Scientist: This site on bacterioferritin-associated ferredoxin mixes acidic and basic side chains with hydrophobic ones on its helices, next to a glycine-rich loop that offers little but backbone. How does an antibody Fv satisfy all of that at once?

The target sequence: MYICICNAIRECELRKAARQFGGGGAESVYAKMGKAPNCGHCLEEADEIVQEEREALFEASSAA

The starting Fv, numbered sequentially along each chain: VH: EVQLVESGGGLVQPGGSLRLSCAASGFTYGIPTMHWVRQAPGKGLEWVAYINTNIGEIYYADSVKGRFTISADTSKNTAYLQMNSLRAEDTAVYYCARDPPYSGYYVAWPWLFVYWGQGTLVTVSS VL: DIQMTQSPSSLSASVGDRVTITCRASQSISNFLAWYQQKPGKAPKLLIYSASRLLSGVPSRFSGSRSGTDFTLTISSLQPEDFATYYCQQDYSDRVTFGQGTKVEIK

Co-folded model of the target and the binder:
Amino acid sequence: MYICICNAIRECELRKAARQFGGGGAESVYAKMGKAPNCGHCLEEADEIVQEEREALFEASSAA
Amino acid sequence: EVQLVESGGGLVQPGGSLRLSCAASGFTYGIPTMHWVRQAPGKGLEWVAYINTNIGEIYYADSVKGRFTISADTSKNTAYLQMNSLRAEDTAVYYCARDPPYSGYYVAWPWLFVYWGQGTLVTVSS
Amino acid sequence: DIQMTQSPSSLSASVGDRVTITCRASQSISNFLAWYQQKPGKAPKLLIYSASRLLSGVPSRFSGSRSGTDFTLTISSLQPEDFATYYCQQDYSDRVTFGQGTKVEIK
Repeated sequence: MYICICNAIRECELRKAARQFGGGGAESVYAKMGKAPNCGHCLEEADEIVQEEREALFEASSAA
Repeated sequence: EVQLVESGGGLVQPGGSLRLSCAASGFTYGIPTMHWVRQAPGKGLEWVAYINTNIGEIYYADSVKGRFTISADTSKNTAYLQMNSLRAEDTAVYYCARDPPYSGYYVAWPWLFVYWGQGTLVTVSS
Repeated sequence: DIQMTQSPSSLSASVGDRVTITCRASQSISNFLAWYQQKPGKAPKLLIYSASRLLSGVPSRFSGSRSGTDFTLTISSLQPEDFATYYCQQDYSDRVTFGQGTKVEIK
């Protein structure tokens, strides 16, 4: 499923990038993917996906 | 047990230089990331610098950009902060802090400071 | 940079009181907010991540919430060991920023 049609970003690509490219919200992750938020409509949903991915990793880690 | 230990603080005159070290031990994984956060006496926390050696990212706060350089020696699990052209307003306790590691390559939550050292004092005074 | 504005700057309260500290972000940061406790002479200690999730080992009297760009740390029943300064921190931007801190004093 596409999370950002303007940048042709799939949800699975965003989750992988959030793990791979380091921190910040979706705007920061998009920049590291070589993308920019166009109209900003997708950022809120994308932020939730990034947050969900990090919560899953952190709760699986020994630090949690 | 996980430990971060800062060293290299001291008294220095304005315009001088100091090099701080942050040695990490007890982590299952190496150090892909490290942060420096400072706190002036009686004041709040100010993030200073960040390095991620795996993806080559370095960021600085505007207040130190051009004067401070962050680096790391992953073979020694040590990060460094080279501080040049020091000013009185750089007087602070300098902490190193670390995001929670997940693997030797990723952190579980970037910029979430789960681990802190006890700090090293830098005093910039004539 | 994203500014984080805390209020109040300080407060005094009695053991057992409900204490509320607020933090406002200068722009949307979603739930990318953490709360730290710092006691005198010690490094900060993470309490809450993702605006509302407690780190393991943090007492359940601490809670966090979000309404838009306003974030709240609540201590439901203040204990003597909660005397400390509290900081919010956004982790939305590559340029991390903290609030100025709220000092909690026990009456």

Colleague: We can compare each mutant with the template, meaning the best design so far. All structures and outcomes here are computed, and none is measured.

Scientist: What happens with heavy-chain Pro101Ser/Pro110Ala and light-chain Phe32Leu?

Colleague: They are predicted to weaken binding. In the template, Pro110 rests against target Gly22, Gly23 and Arg54, Pro101 grazes target Ser61, and Phe32 covers target Gly25, Asp47, Val50 and Gln51. The mutant has no reliable placement, so its contacts cannot explain the loss.

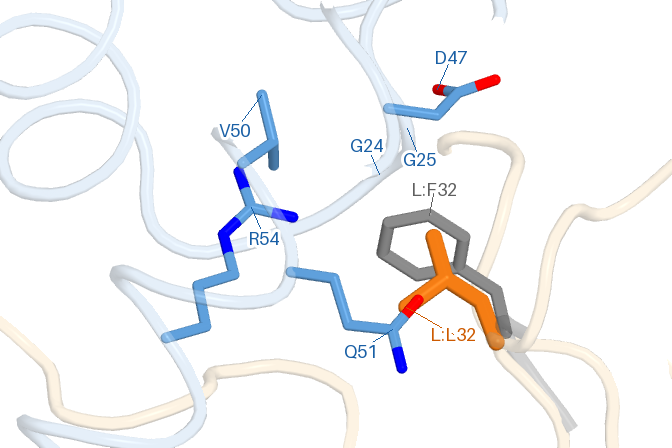
Light-chain Phe32Leu near target Gly25, Asp47, Val50 and Gln51, with the old side chain gray, the new one orange and target residues blue. Here and below, any dashes link polar atoms that lie close in one sampled model; the text follows the consensus of the predictions, so the two can differ.

Scientist: And light-chain Asn31His/Tyr92Ile/Asp94Tyr?

Colleague: That is a predicted loss. His31 preserves the hydrogen bond to target Gln51. Ile92 keeps the backbone bond to target Gly25 but has no hydroxyl for target Asp47, and Tyr94 gives up the salt bridge to target Lys32. Those missing polar partnerships may be the cost.

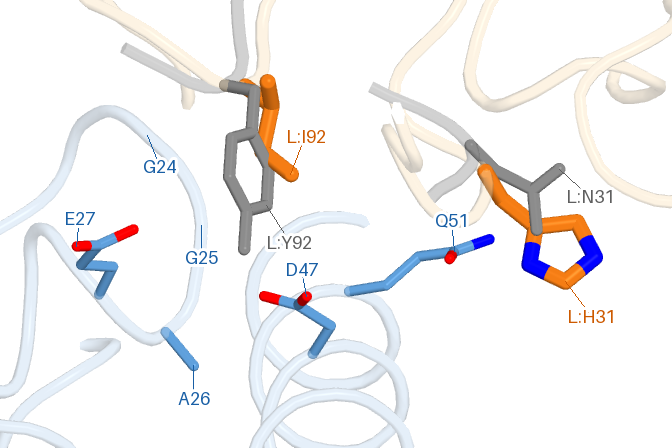
Light-chain Tyr92Ile and Asn31His with target Gly25, Asp47 and Gln51.

Scientist: What about heavy-chain Ile55Ser/Leu112Phe with light-chain Phe32His?

Colleague: The calculation strongly disfavors them. Ile55 originally brushes target Gln20, Leu112 lies against target Phe58, and Phe32 supplies a nonpolar ring that histidine makes smaller and more polar. The mutant's pose is too uncertain to show which change matters.

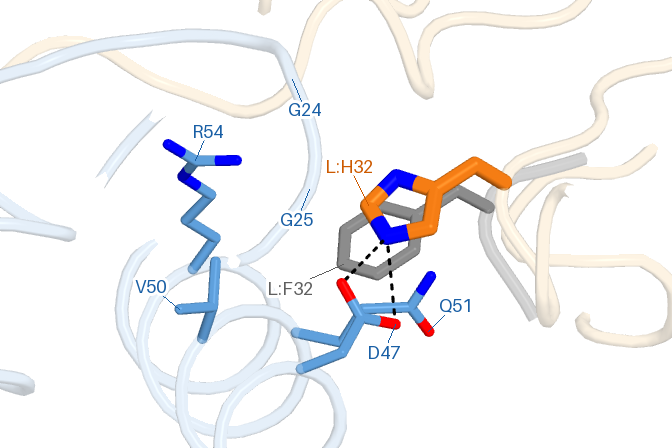
Light-chain Phe32His beside target Gly25, Val50 and Gln51.

Scientist: Take heavy-chain Tyr105Asn/Trp109Tyr and light-chain Asn31Ser.

Colleague: These are predicted to strengthen binding, and this mutant becomes the template. In CDR-H3, Tyr109 keeps tryptophan's contacts with target Arg54, Glu55 and Phe58 while adding a hydrogen bond to target Gln51. Ser31 holds that same glutamine through a backbone bond, and position 105 has no steady contact either way. A smaller ring with a hydroxyl may suit this partly polar surface, though the swaps share the credit.

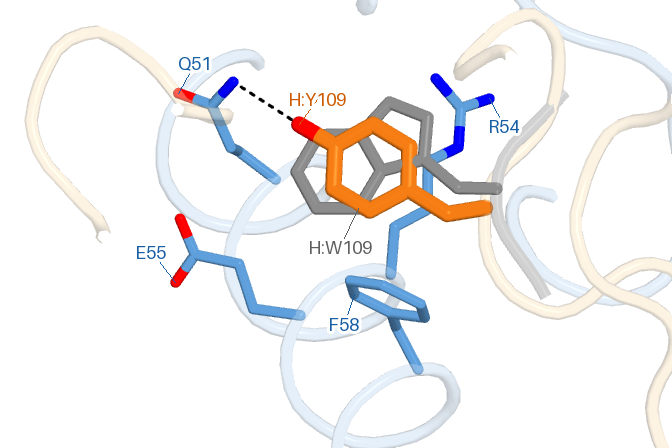
Heavy-chain Trp109Tyr with target Gln51, Arg54, Glu55 and Phe58.

Scientist: How does heavy-chain Tyr106His fare with light-chain Tyr49Phe/Ser50Arg?

Colleague: Predicted binding is essentially unchanged, so the template stays. Arg50 in CDR-L2 forms salt bridges with target Glu48 and Glu55, but Phe49 loses tyrosine's hydrogen bond to target Glu59, and light-chain Arg53 loses its bridge there too. His106, like the tyrosine, only skims target Arg19. Gains and losses along the acidic helix plausibly cancel.

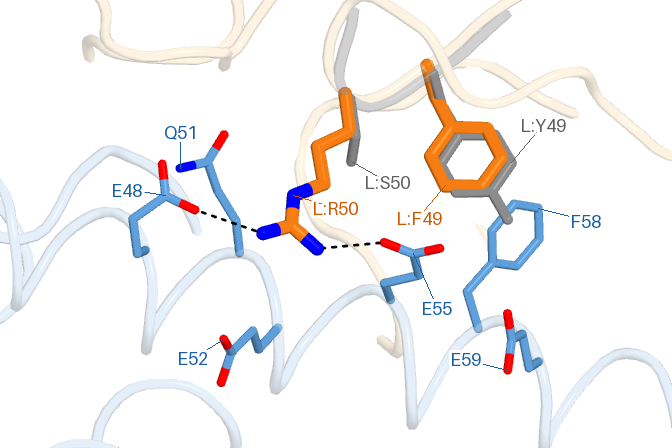
Light-chain Ser50Arg and Tyr49Phe along target Glu48, Glu55, Phe58 and Glu59.

Scientist: Suppose we make light-chain Phe32Trp/Arg53Tyr/Asp91Gln.

Colleague: The combination is predicted to be damaging. Trp32 reaches target Gly24 and Arg54 and hydrogen-bonds to target Gln51, but leaves target Asp47. Neutral Tyr53 cannot reproduce arginine's salt bridges to target Glu55 and Glu59, while position 91 stays marginal. Lost charge pairing may outweigh the larger ring's reach.

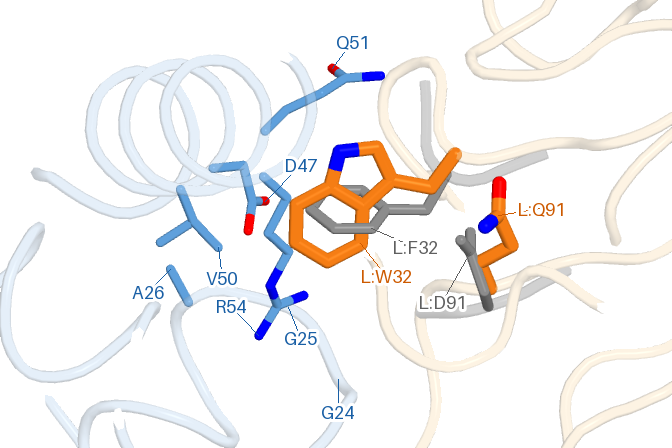
Light-chain Phe32Trp and Asp91Gln around target Gly24, Gln51 and Arg54.

Scientist: What of heavy-chain Tyr102Thr and light-chain Phe32Thr/Tyr92His?

Colleague: They give a large predicted loss. Thr102 lets go of target Leu57, Ala60 and Ser61. Thr32 retains only target Gln51, and His92 keeps the backbone bond to target Gly25 without engaging target Asp47. Shrinking these rings together probably leaves too much surface uncovered.

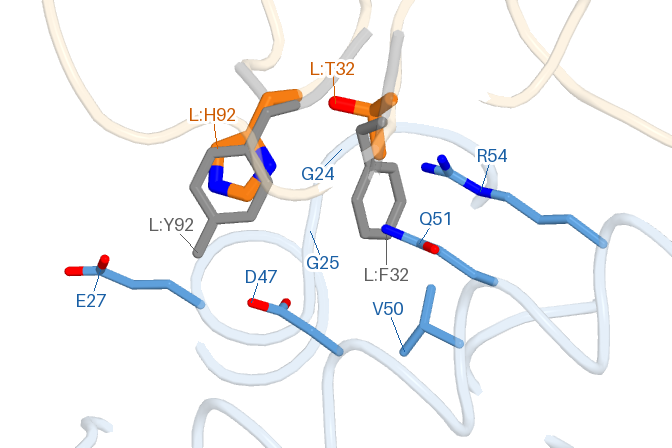
Light-chain Tyr92His and Phe32Thr near target Gly25, Asp47 and Gln51.

Scientist: Next, heavy-chain Pro100Thr/Leu112Lys with light-chain Tyr49Leu?

Colleague: Binding is predicted to weaken sharply. All three original residues surround target Phe58. Thr100 shifts to target Ser61, Lys112 finds no steady partner, and Leu49 stays on the ring but loses the hydrogen bond to target Glu59. Polar and charged replacements probably make a poor enclosure for phenylalanine.

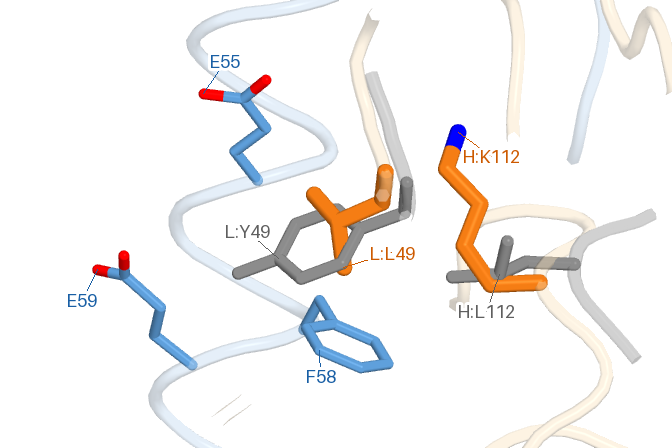
Light-chain Tyr49Leu and heavy-chain Leu112Lys with target Glu55, Phe58 and Glu59.

Scientist: And light-chain Phe32Ser/Ser50Met/Arg53Asn?

Colleague: That set is heavily disfavored by the calculation. Ser32 trades broad ring contact for a hydrogen bond to target Gln51. Met50 still touches target Glu55 but no longer hydrogen-bonds to it, and Asn53 offers it a neutral hydrogen bond in place of arginine's salt bridges. Both shape and charge matching seem to suffer.

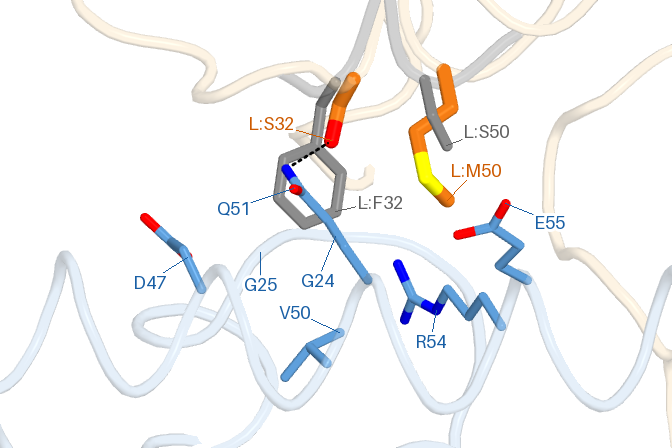
Light-chain Phe32Ser and Ser50Met facing target Val50, Gln51 and Glu55.

Scientist: Consider heavy-chain Pro101Asp/Val107Tyr/Pro110Thr.

Colleague: It is a predicted gain, and all three swaps enter the template. The contacts explain little. Asp101 still just brushes target Ser61, Tyr107 newly grazes target Arg19 and Gln20, and Thr110 touches target Gly23 and Arg54 more lightly than proline. Heavy-chain Tyr109 gains target Gly22 but loses its bond to target Gln51. Removing the prolines may let CDR-H3 settle differently.

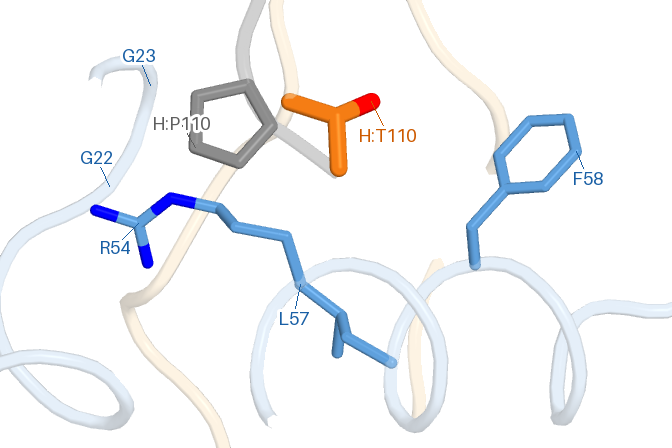
Heavy-chain Pro110Thr near target Gly22, Gly23, Arg54 and Phe58.

Scientist: What comes of heavy-chain Tyr102Val/Gly104Pro with light-chain Asp91Asn?

Colleague: They are predicted to weaken binding. Val102 keeps target Leu57 but drops target Phe58 and Ser61. Position 104 stays off the target, and Asn91 remains at the glycine loop's edge. Elsewhere, heavy-chain Trp111 loses its bond to target Gly23, and light-chain Asp94 releases target Ser28 and Lys32, suggesting an indirect disturbance of the loops.

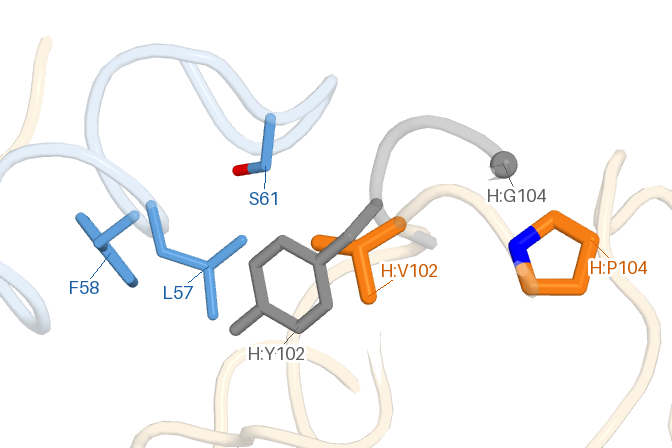
Heavy-chain Tyr102Val and Gly104Pro with target Leu57, Phe58 and Ser61.

Scientist: How about heavy-chain Tyr107Ile/Tyr109Arg and light-chain Asp94Tyr?

Colleague: The calculation disfavors this mutant. Ile107 sits more firmly against target Gln20, while Arg109 retains a backbone bond to target Gly23 but leaves target Gly22. Tyr94 forfeits both the hydrogen bond to target Ser28 and the bridge to target Lys32, a plausible contributor to the loss.

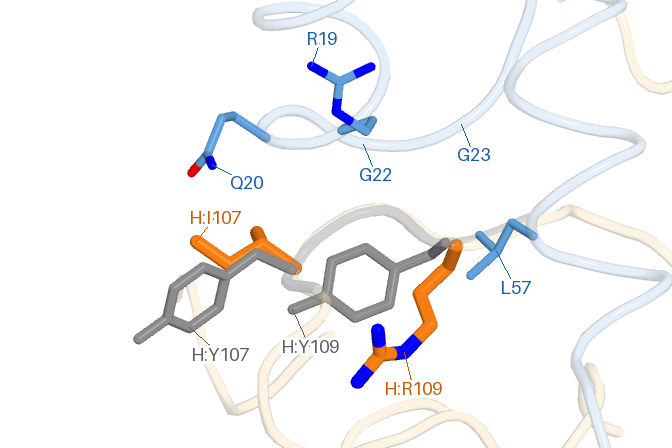
Heavy-chain Tyr109Arg and Tyr107Ile beside target Gln20, Gly22 and Gly23.

Scientist: What if heavy-chain Tyr102Val is paired with light-chain Val96Pro?

Colleague: The pair is predicted to be advantageous and joins the template. Val102 again keeps only target Leu57, and position 96 in CDR-L3 has no steady target contact before or after. However, heavy-chain Tyr107 gains a backbone bond to target Arg19, and heavy-chain Tyr109 returns to target Arg54 and Glu55. The benefit may come from repositioned loops. Since Val102 also appears in a disfavored mutant, its companions evidently matter.

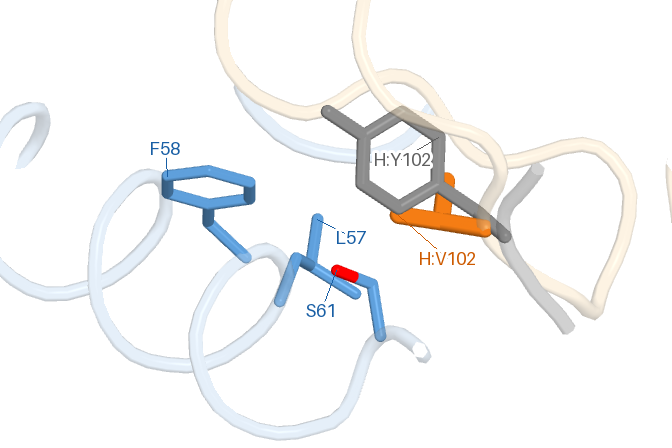
Heavy-chain Tyr102Val next to target Leu57, Phe58 and Ser61.

Scientist: Now heavy-chain Ile55Leu/Tyr107Ile with light-chain Asp94Glu?

Colleague: A predicted loss results. Leu55 drops a faint contact with target Phe21, and Ile107 keeps the backbone bond to target Arg19 while moving from target Gln20 to Gly22. Glu94 preserves the charge but loses aspartate's hydrogen bonds to target Ser28 and the Gly24 backbone, so side-chain length may matter there.

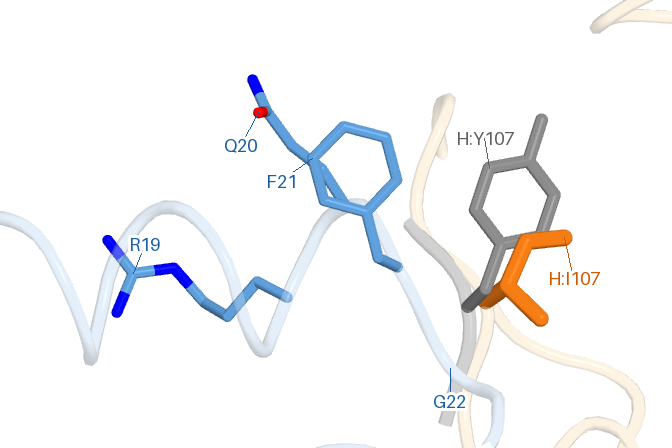
Heavy-chain Tyr107Ile with target Arg19, Gln20 and Gly22.

Scientist: And light-chain Tyr49Gln/Ser56Lys/Asp94Leu?

Colleague: Those are predicted to be very damaging. Gln49 still meets target Phe58, but without an aromatic face. Lys56 touches target Ala64 yet loses serine's backbone bond to it. Leu94 leans on target Ser28 and Lys32 with no side-chain hydrogen bonds. Proximity alone seems a poor substitute for matching chemistry.

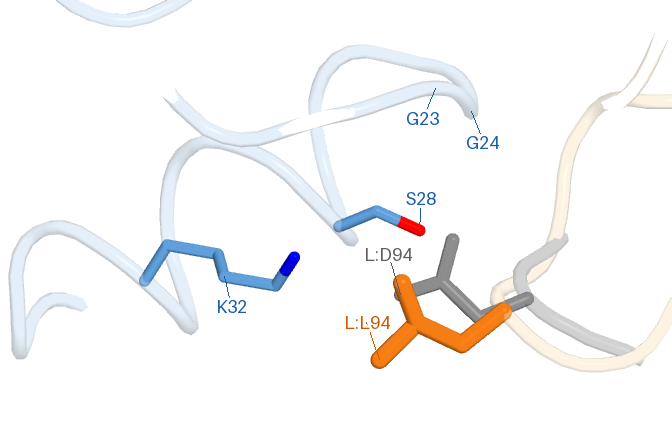
Light-chain Asp94Leu among target Gly24, Ser28 and Lys32.

Scientist: Where do heavy-chain Asp101Asn/Tyr115Phe and light-chain Asp91Tyr land?

Colleague: They bring a large predicted loss. Asn101 and Phe115 shed only light contacts with the target's tail, and Tyr91 merely grazes the glycine loop and target Gln51. Those changes hardly explain it. The effect may be indirect, because heavy-chain Tyr107 releases target Arg19 and Gln20, and heavy-chain Val114 leaves target Phe58.

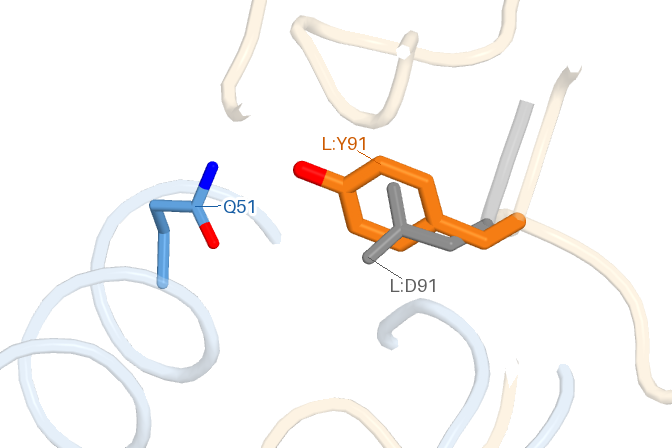
Light-chain Asp91Tyr near target Gln51.

Scientist: What about light-chain Ser30Tyr/Phe32Gln?

Colleague: The calculation is strongly against them. In the template's CDR-L1, Ser30 touches target Asp47 and Phe32 spans target Gly24, Gly25, Val50 and Gln51. Added bulk or the missing ring could disrupt that fit, but no dependable pose emerges to check either idea.

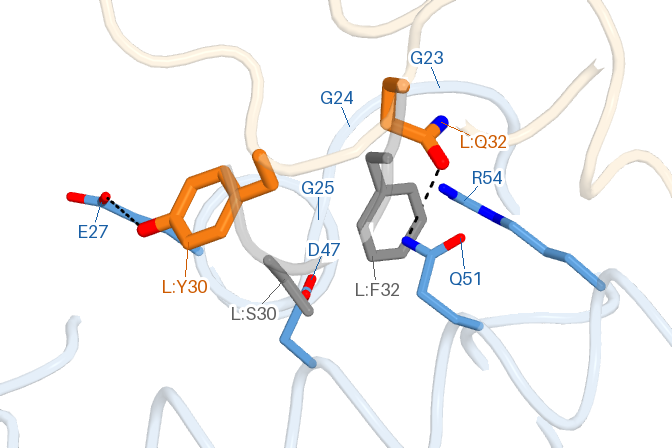
Light-chain Phe32Gln and Ser30Tyr around target Gly25, Asp47 and Gln51.

Scientist: And heavy-chain Glu57Arg with light-chain Phe32Tyr?

Colleague: Predicted binding falls steeply. Arg57 in CDR-H2 replaces a salt bridge to target Lys32 with a nearby like charge. Tyr32 adds hydrogen bonds to the target backbone at Asp47 and Gln51 but loses target Val50. Repulsion is a plausible cause, though the swaps are not separated.

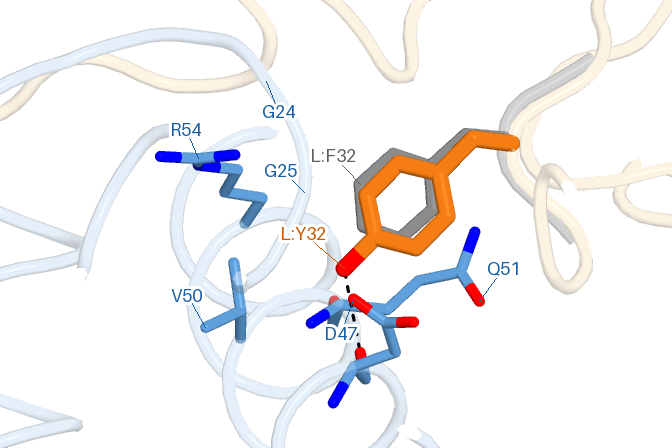
Light-chain Phe32Tyr with target Gly25, Asp47, Val50 and Gln51.

Scientist: Which design is best overall?

Colleague: The one carrying heavy-chain Pro101Asp/Tyr102Val/Tyr105Asn/Val107Tyr/Trp109Tyr/Pro110Thr and light-chain Asn31Ser/Val96Pro. It is predicted to bind far better than the start, with a confidently modelled interface.

Its sequence: VH: EVQLVESGGGLVQPGGSLRLSCAASGFTYGIPTMHWVRQAPGKGLEWVAYINTNIGEIYYADSVKGRFTISADTSKNTAYLQMNSLRAEDTAVYYCARDPDVSGNYYAYTWLFVYWGQGTLVTVSS VL: DIQMTQSPSSLSASVGDRVTITCRASQSISSFLAWYQQKPGKAPKLLIYSASRLLSGVPSRFSGSRSGTDFTLTISSLQPEDFATYYCQQDYSDRPTFGQGTKVEIK

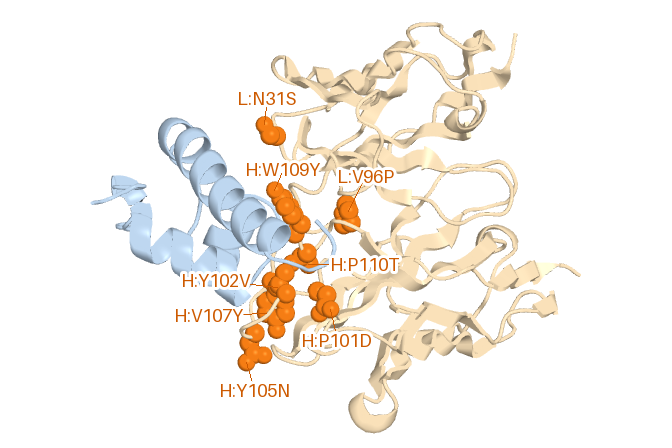
The whole final complex, with the target pale blue, the binder pale orange and side chains that differ from the start as orange spheres.

Scientist: So what does this target want from a binder?

Colleague: The predictions favor nonpolar and aromatic side chains around target Phe58: heavy-chain Pro100, Tyr109, Leu112 and Val114, and light-chain Tyr49 and Leu55. Small hydrophobic heavy-chain Val102 and Ala108 cover target Leu57, and heavy-chain Tyr107 meets target Arg19 and Gln20.

At the glycine loop, they favor rings and hydrogen bonds to backbone. Light-chain Phe32 lies across it, light-chain Tyr92 links target Gly25 and Asp47, and short, polar heavy-chain Thr110 and light-chain Asp94 bond to target Gly23 and Gly24, respectively. Along the helices, they favor light-chain Ser31 and Ser50 at target Gln51, positive light-chain Arg53 at target Glu55, and negative heavy-chain Glu57 at target Lys32.

They argue against charge in the pocket around target Phe58, a positive residue facing target Lys32, and replacing light-chain Phe32, Asp91, Tyr92 or Asp94. Every mutant altering those four is disfavored, but each carries several swaps, so the preferences at individual positions remain inferences.